Substitutions in a nanobody against a Hymenobacter PKD domain-containing protein

The target was a PKD domain-containing protein from Hymenobacter.

Target sequence: MRPPFLFRPAMLATGILLFAACSKKPEACFSVDKGSLSTKVNEEIQLNATCSNDADSYAWEYGDGAIEAGAIVKHKYVRAGTYTVKMTAKGDGKSDTASKEVVIQ

Starting nanobody, numbered sequentially rather than by an antibody scheme: QVQLAESGGGLVQPGGSLRLSCSASGGISSLFIEGWYRQAPGKQRELVASILVDEGSTTNYADSVKGRFTISRDNVEKRVYLEMNNLKPEDTAVYYCNALDDDDIYWGQGTQVTVSS

Every structure and binding effect described here was predicted by computation, not measured.

1. Introduced together into the starting design, which served as the baseline, L31N and L100P produced a large loss in predicted binding. The backbone of L31 in CDR1 had hydrogen-bonded to target K90, and L100 in CDR3 had rested against target A59 and I67. The mutant could not be placed reliably on the target and was discarded. Proline restricts the backbone and offers less nonpolar surface than leucine, so it may have disturbed CDR3, but neither substitution was tested alone.

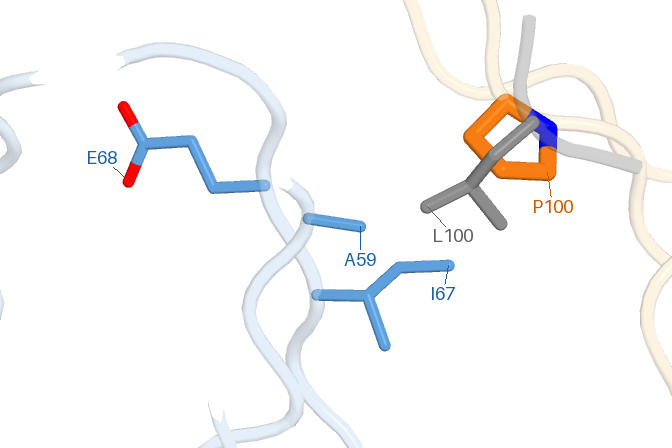
L100P is shown near target A59, I67 and E68 with the mutant laid onto the baseline pose, the old side chain in gray, the new one in orange and target residues in blue. The close-ups each come from a single predicted structure, whose polar contacts are dashed; the discussion ignores those that don't recur across predictions.

2. Against the target, the L52N mutant was predicted to perform far worse than the baseline. L52 in CDR2 had lain against target T88, and with asparagine there, no dependable binding pose emerged. The two side chains are similar in size, which suggested that a polar amide was a poor substitute for hydrocarbon beside the threonine's methyl group.

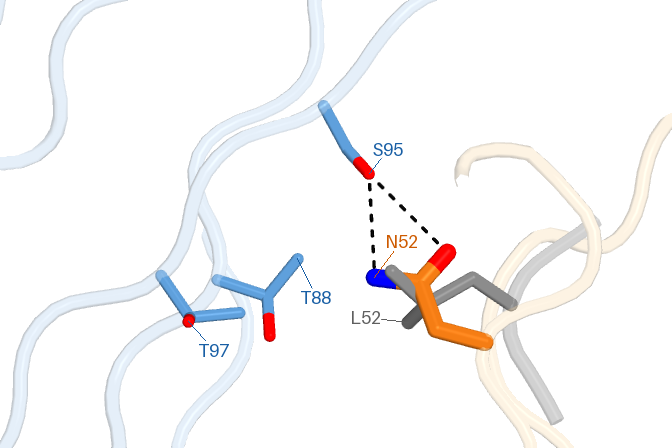
L52N is shown with target T88, S95 and T97.

3. S50V rendered the binder less potent in the predictions and was set aside. Serine and valine at this CDR2 position both only grazed target E61, so the contacts did not explain the loss. Possibly a small hydroxyl suited the neighborhood of a carboxylate better than a branched, nonpolar group did.

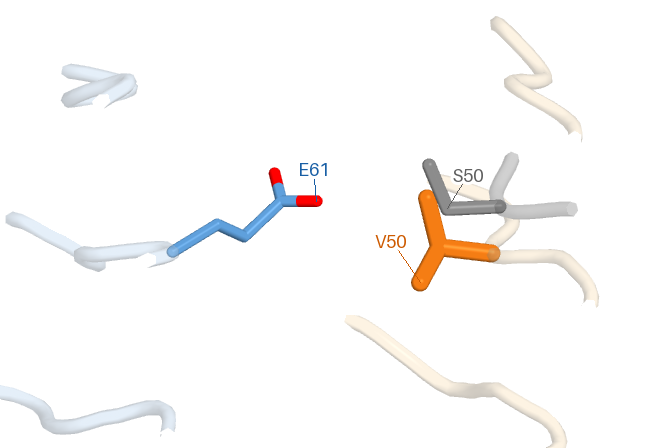
S50V is shown with target E61.

4. The F32V mutant was dropped, with far weaker predicted binding. F32 in CDR1 had spread across target S57, Y58, A59, T88, A89 and K90, bridging two strands. With valine, the binder's placement became uncertain. The short side chain, branched close to the backbone, probably could not span the surface that the ring had covered.

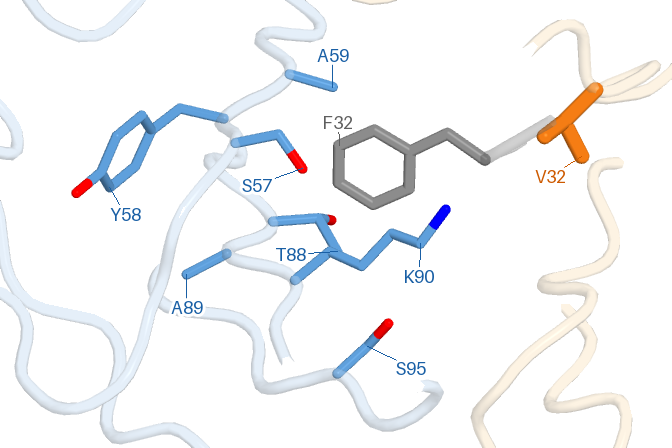
F32V, laid onto the baseline pose, is shown with target S57, Y58, A59, T88, A89 and K90.

5. As for I105F, the binder ended up far worse in modelled binding, and the baseline stood. I105 in CDR3 had packed against target I67 and E68, whereas the mutant gave no trustworthy complex. Both side chains are hydrophobic, so the likelier problem was the ring's bulk and rigid shape.

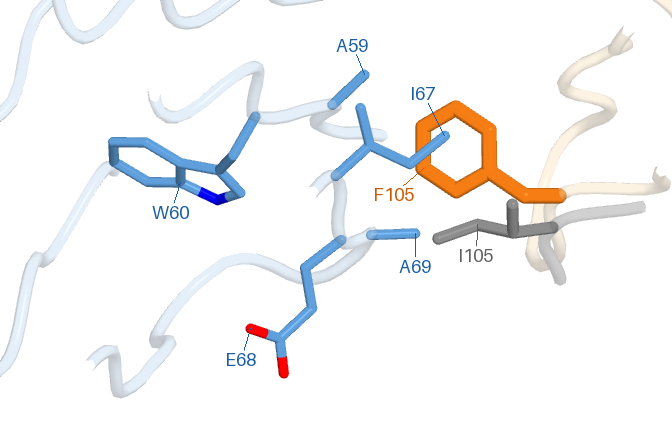
I105F is shown with target A59, W60, I67, E68 and A69.

6. The computed outcome for E55Y, compared with the baseline, was a loss. E55 in CDR2 had only brushed target G93 and K94, while the tyrosine settled against K94. Removing a negative charge near that lysine may have cost more than the packing returned. A new contact was no guarantee of a better design.

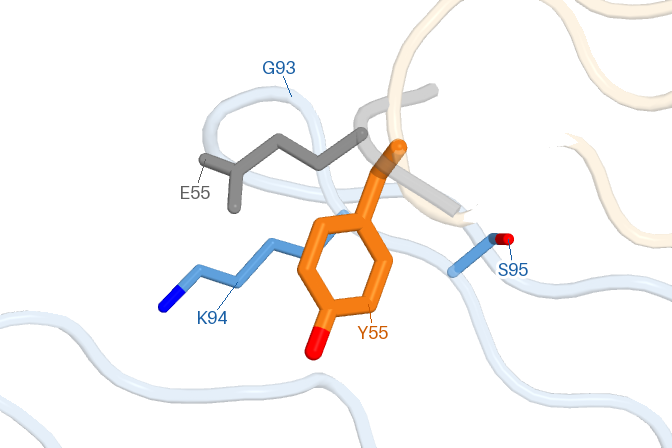
E55Y is shown with target G93, K94 and S95.

7. Placed in the baseline, S30W produced a loss in predicted binding and was not kept. S30 in CDR1 had been in marginal contact with target K90, and the tryptophan found no consistent partner. Binder D102 also lost its salt bridge to K90, suggesting that the large ring unsettled the arrangement around this lysine without adding a contact of its own.

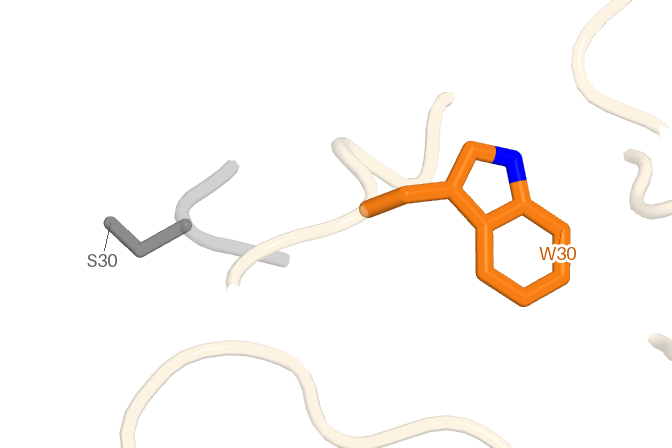
S30W is shown with the earlier binder laid onto the new pose and no target residue close enough to draw.

8. The F32M mutant performed on par with the baseline in the predictions and was not adopted. Methionine kept the ring's contacts with target S57, Y58, A59 and K90, but not those with T88 and A89. Elsewhere, binder I33 gained packing against target A59, binder D54 did so against target S95, and the backbone of binder V53 hydrogen-bonded to K90. Binder D102, however, lost its hydrogen bond to S57 and its salt bridge to K90. The long, flexible methionine apparently covered much of the same surface, with the surrounding gains and losses roughly cancelling.

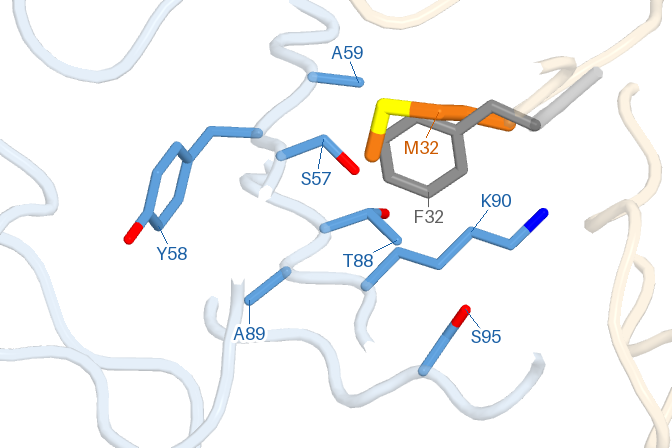
F32M is shown with target S57, Y58, A59, T88, A89 and K90.

9. Together, F32L and D54E left the binder with far lower predicted potency, and both were rejected. In the baseline, F32 had covered the patch around target A59 and T88, and D54 in CDR2 had hydrogen-bonded to target S95. No credible pose was found for the mutant. Leucine shortened one side chain and glutamate lengthened the other, and this result alone could not divide the blame.

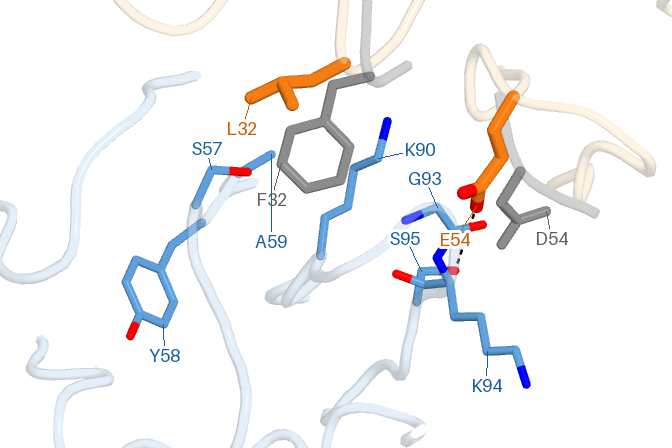
F32L and D54E are shown with target S57, Y58, A59, K90, G93, K94 and S95.

10. The single D54E mutant was dropped because it was expected to bind worse. Its side chain lay against target G93 instead of hydrogen-bonding to target S95, and binder L31 lost its backbone hydrogen bond to target K90. The charge was unchanged, so the extra methylene probably carried the carboxylate past its partner. The loss was smaller than in mutant 9, implying that F32L had added harm there.

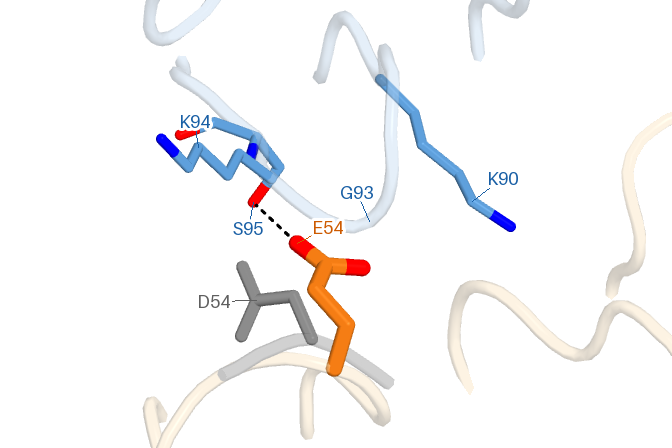
D54E is shown with target K90, G93, K94 and S95.

11. As for F32Y with L52Y, the binder came out far worse than the baseline in computed binding. Both original side chains had touched target T88, and the mutant had no well-defined position on the target. Two tyrosines might have crowded that spot or buried a hydroxyl without a partner, but their separate effects were unknown.

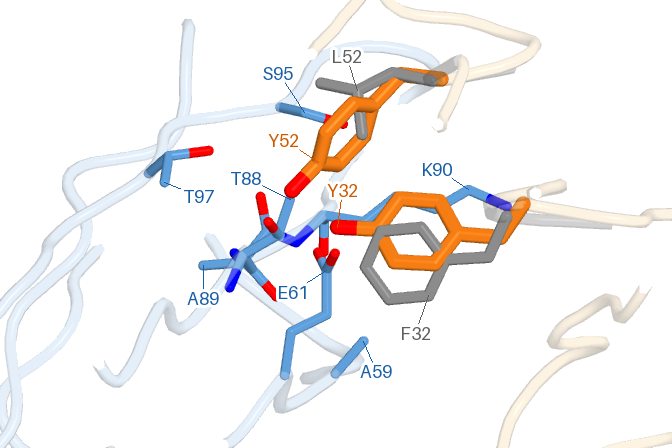
F32Y and L52Y, laid onto the baseline pose, are shown with target A59, E61, T88, K90 and S95.

12. The predicted outcome for I33L with L100F was a large gain, and this mutant became the baseline. In CDR1, I33 had contacted target T88, whereas L33 met target E61. F100 kept the leucine's contacts with target A59 and I67 and extended to A69. The pose shifted, and binder I105 also reached A69. Lost were binder L31's backbone hydrogen bond to target K90, binder F32's contact with target Y58 and binder Q44's with target R79. A broad ring plausibly suited the nonpolar patch formed by the alanines and isoleucine, although the credit belonged to the pair of substitutions.

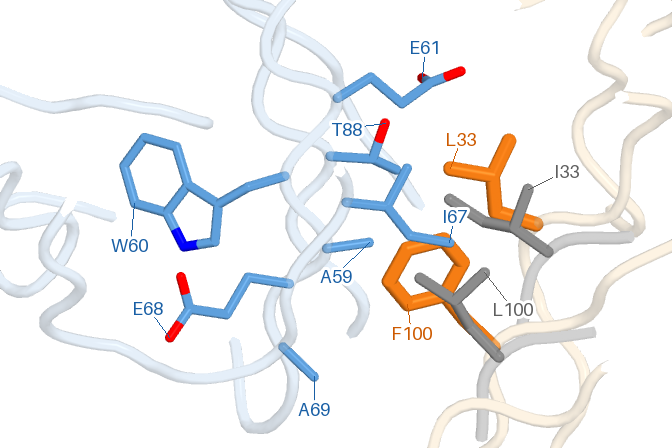
I33L and L100F are shown with target A59, E61, I67, E68, A69 and T88.

13. Introduced into the new baseline, L33G caused a large loss in modelled binding. L33 had leaned on target E61, and the glycine mutant could not be positioned with any certainty. Glycine removes the side chain and frees the backbone, so it may have both left a gap and loosened the neighboring binder residue F32.

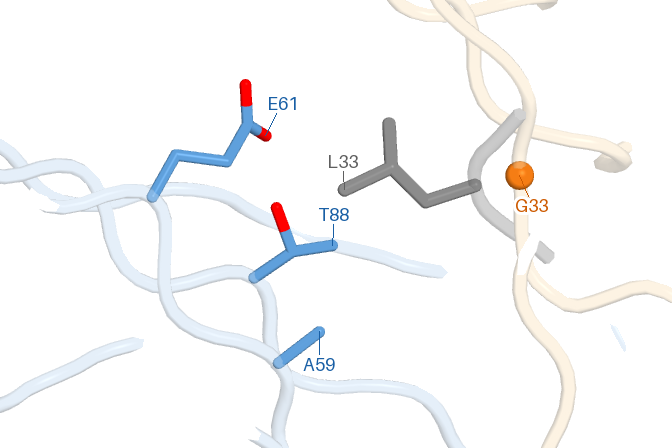
L33G is shown with target A59, E61 and T88.

14. The mutant combining F100W and I105L was predicted to perform far worse than the baseline. W100 still covered target A59 and I67 and added a hydrogen bond to the backbone of target E68, but no longer reached A69. L105 retained I67 while giving up E68 and A69. Binder Q44 regained target R79, and binder L33 lost target E61. The new hydrogen bond apparently could not offset poorer packing, though neither substitution could be singled out.

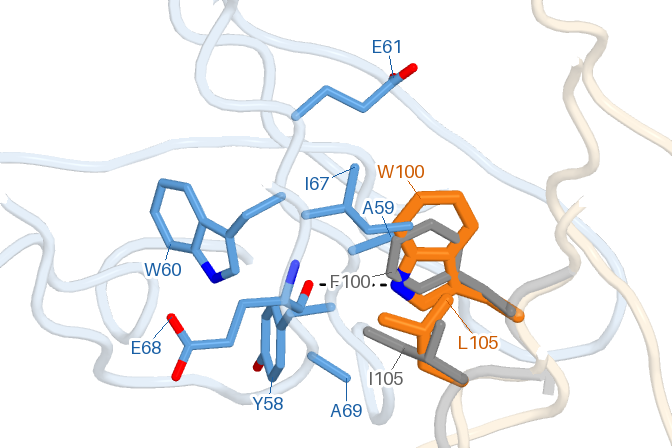
F100W and I105L are shown with target A59, E61, I67, E68 and A69.

15. D103M rendered the binder far less potent by prediction, so aspartate stayed. D103 in CDR3 had skimmed target D56, S57, Y58, A69 and G70, while methionine only skimmed A69. Such light contacts did not account for so large a loss. The aspartate may have helped shape the loop or suited a position exposed to water.

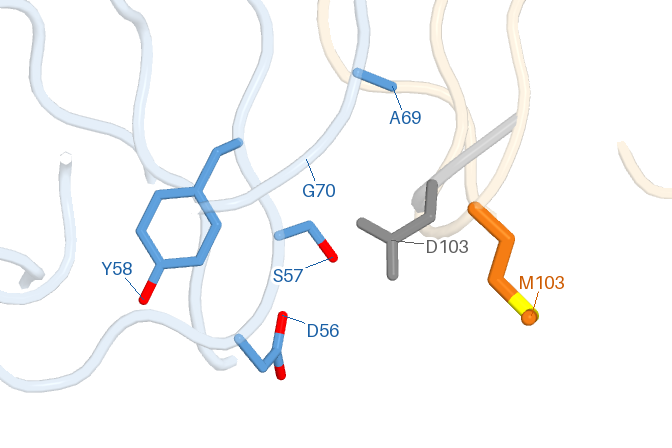
D103M is shown with target D56, S57, Y58, A69 and G70.

16. The G56S mutant was a keeper, with better predicted binding, and became the baseline. Neither glycine nor serine at this CDR2 position made a lasting contact with the target, but binder S30 gained a hydrogen bond to target K90. The benefit was presumably indirect, perhaps because serine restricted the loop to fewer conformations.

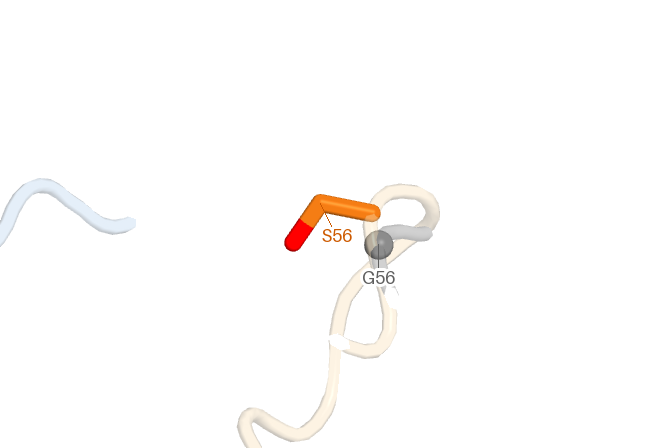
G56S is shown with no target residue close enough to draw.

17. As for F32I, the binder ended up with much weaker computed binding than the baseline. F32 had been seated on target S57, A59, T88 and K90, and isoleucine yielded no convincing pose. Taken with valine's loss and methionine's tolerance in the earlier baseline, this suggested that the site needed reach as well as hydrophobicity, and disfavored branching next to the backbone.

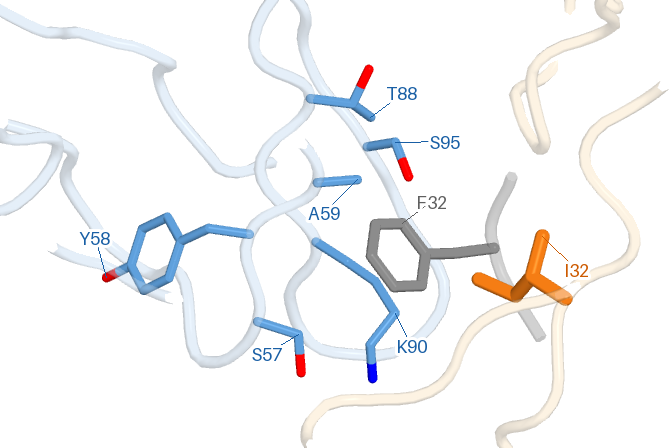
F32I, laid onto the baseline pose, is shown with target S57, Y58, A59, T88, K90 and S95.

18. Relative to the baseline, the predicted outcome for I105A was a gain, and the substitution was kept. Alanine retained the contacts with target I67 and E68 but not A69. Target E61 gained a hydrogen bond from binder Y37 and packing from binder F100, and binder R45 formed a backbone-to-backbone hydrogen bond with target G65. In exchange, binder S30 and Q44 lost their hydrogen bonds to target K90 and the target D64 backbone, respectively, and binder L33 left E61. The smaller side chain may have let the framework settle closer, a reading consistent with the losses seen for I105F and the pair containing I105L.

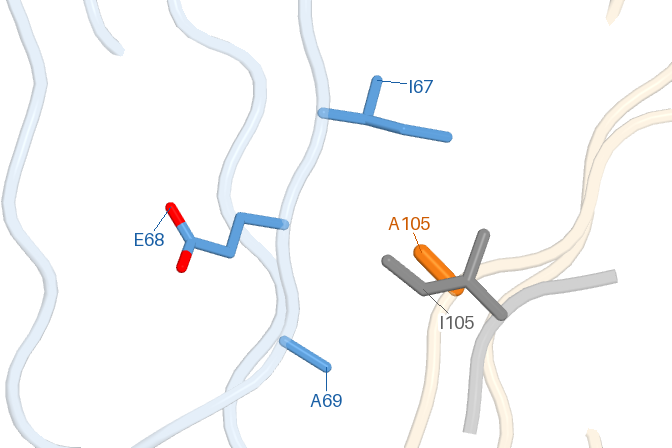
I105A is shown with target I67, E68 and A69.

The best design overall was mutant 18, carrying I33L, G56S, L100F and I105A. It was predicted to bind far better than the starting nanobody, and its interface was modelled with confidence.

Final sequence: QVQLAESGGGLVQPGGSLRLSCSASGGISSLFLEGWYRQAPGKQRELVASILVDESSTTNYADSVKGRFTISRDNVEKRVYLEMNNLKPEDTAVYYCNAFDDDDAYWGQGTQVTVSS

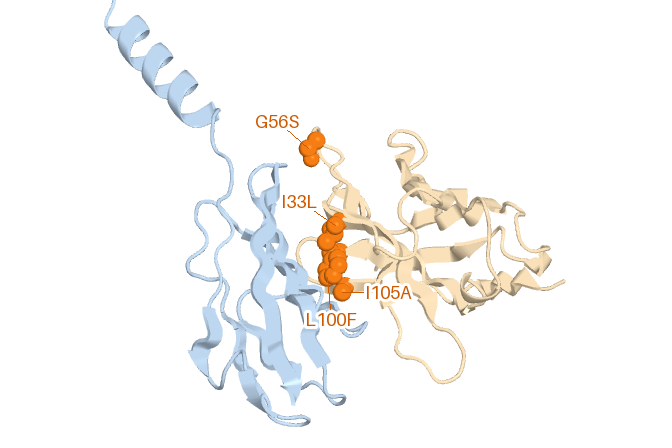
The whole final complex is shown with the target in pale blue, the binder in pale orange and the side chains that differ from the start as orange spheres.

Against this target, the predictions favored broad nonpolar side chains lying across the strands. Binder F32 covered target S57, A59, T88 and K90, and only methionine stood in for it without loss. Binder F100, which arrived together with L33, covered target A59, E61, I67 and E68. Binder Y37, N98, A105 and W107 also gathered around I67, with a small side chain preferred at 105. Binder position 52 favored leucine, which finished against target S95.

Around this packing, the favored design had well-placed polar groups. Binder D102 paired with target S57 and K90, despite the like charge of target D56 nearby. Binder Y37 hydrogen-bonded to target E61, and binder R45 and the short D54 bonded to the backbones of target G65 and S95, respectively. Away from close contact, the predictions favored serine at binder position 56 and retaining binder S30, S50, E55 and D103. They argued against valine or isoleucine at binder position 32, glycine at 33, asparagine at 52, a longer acid at 54 and a bulky ring at 105, and against trading the polar residues at the rim for more hydrophobic ones. Proline and tryptophan at 100 were disfavored too, though each was seen only alongside another substitution.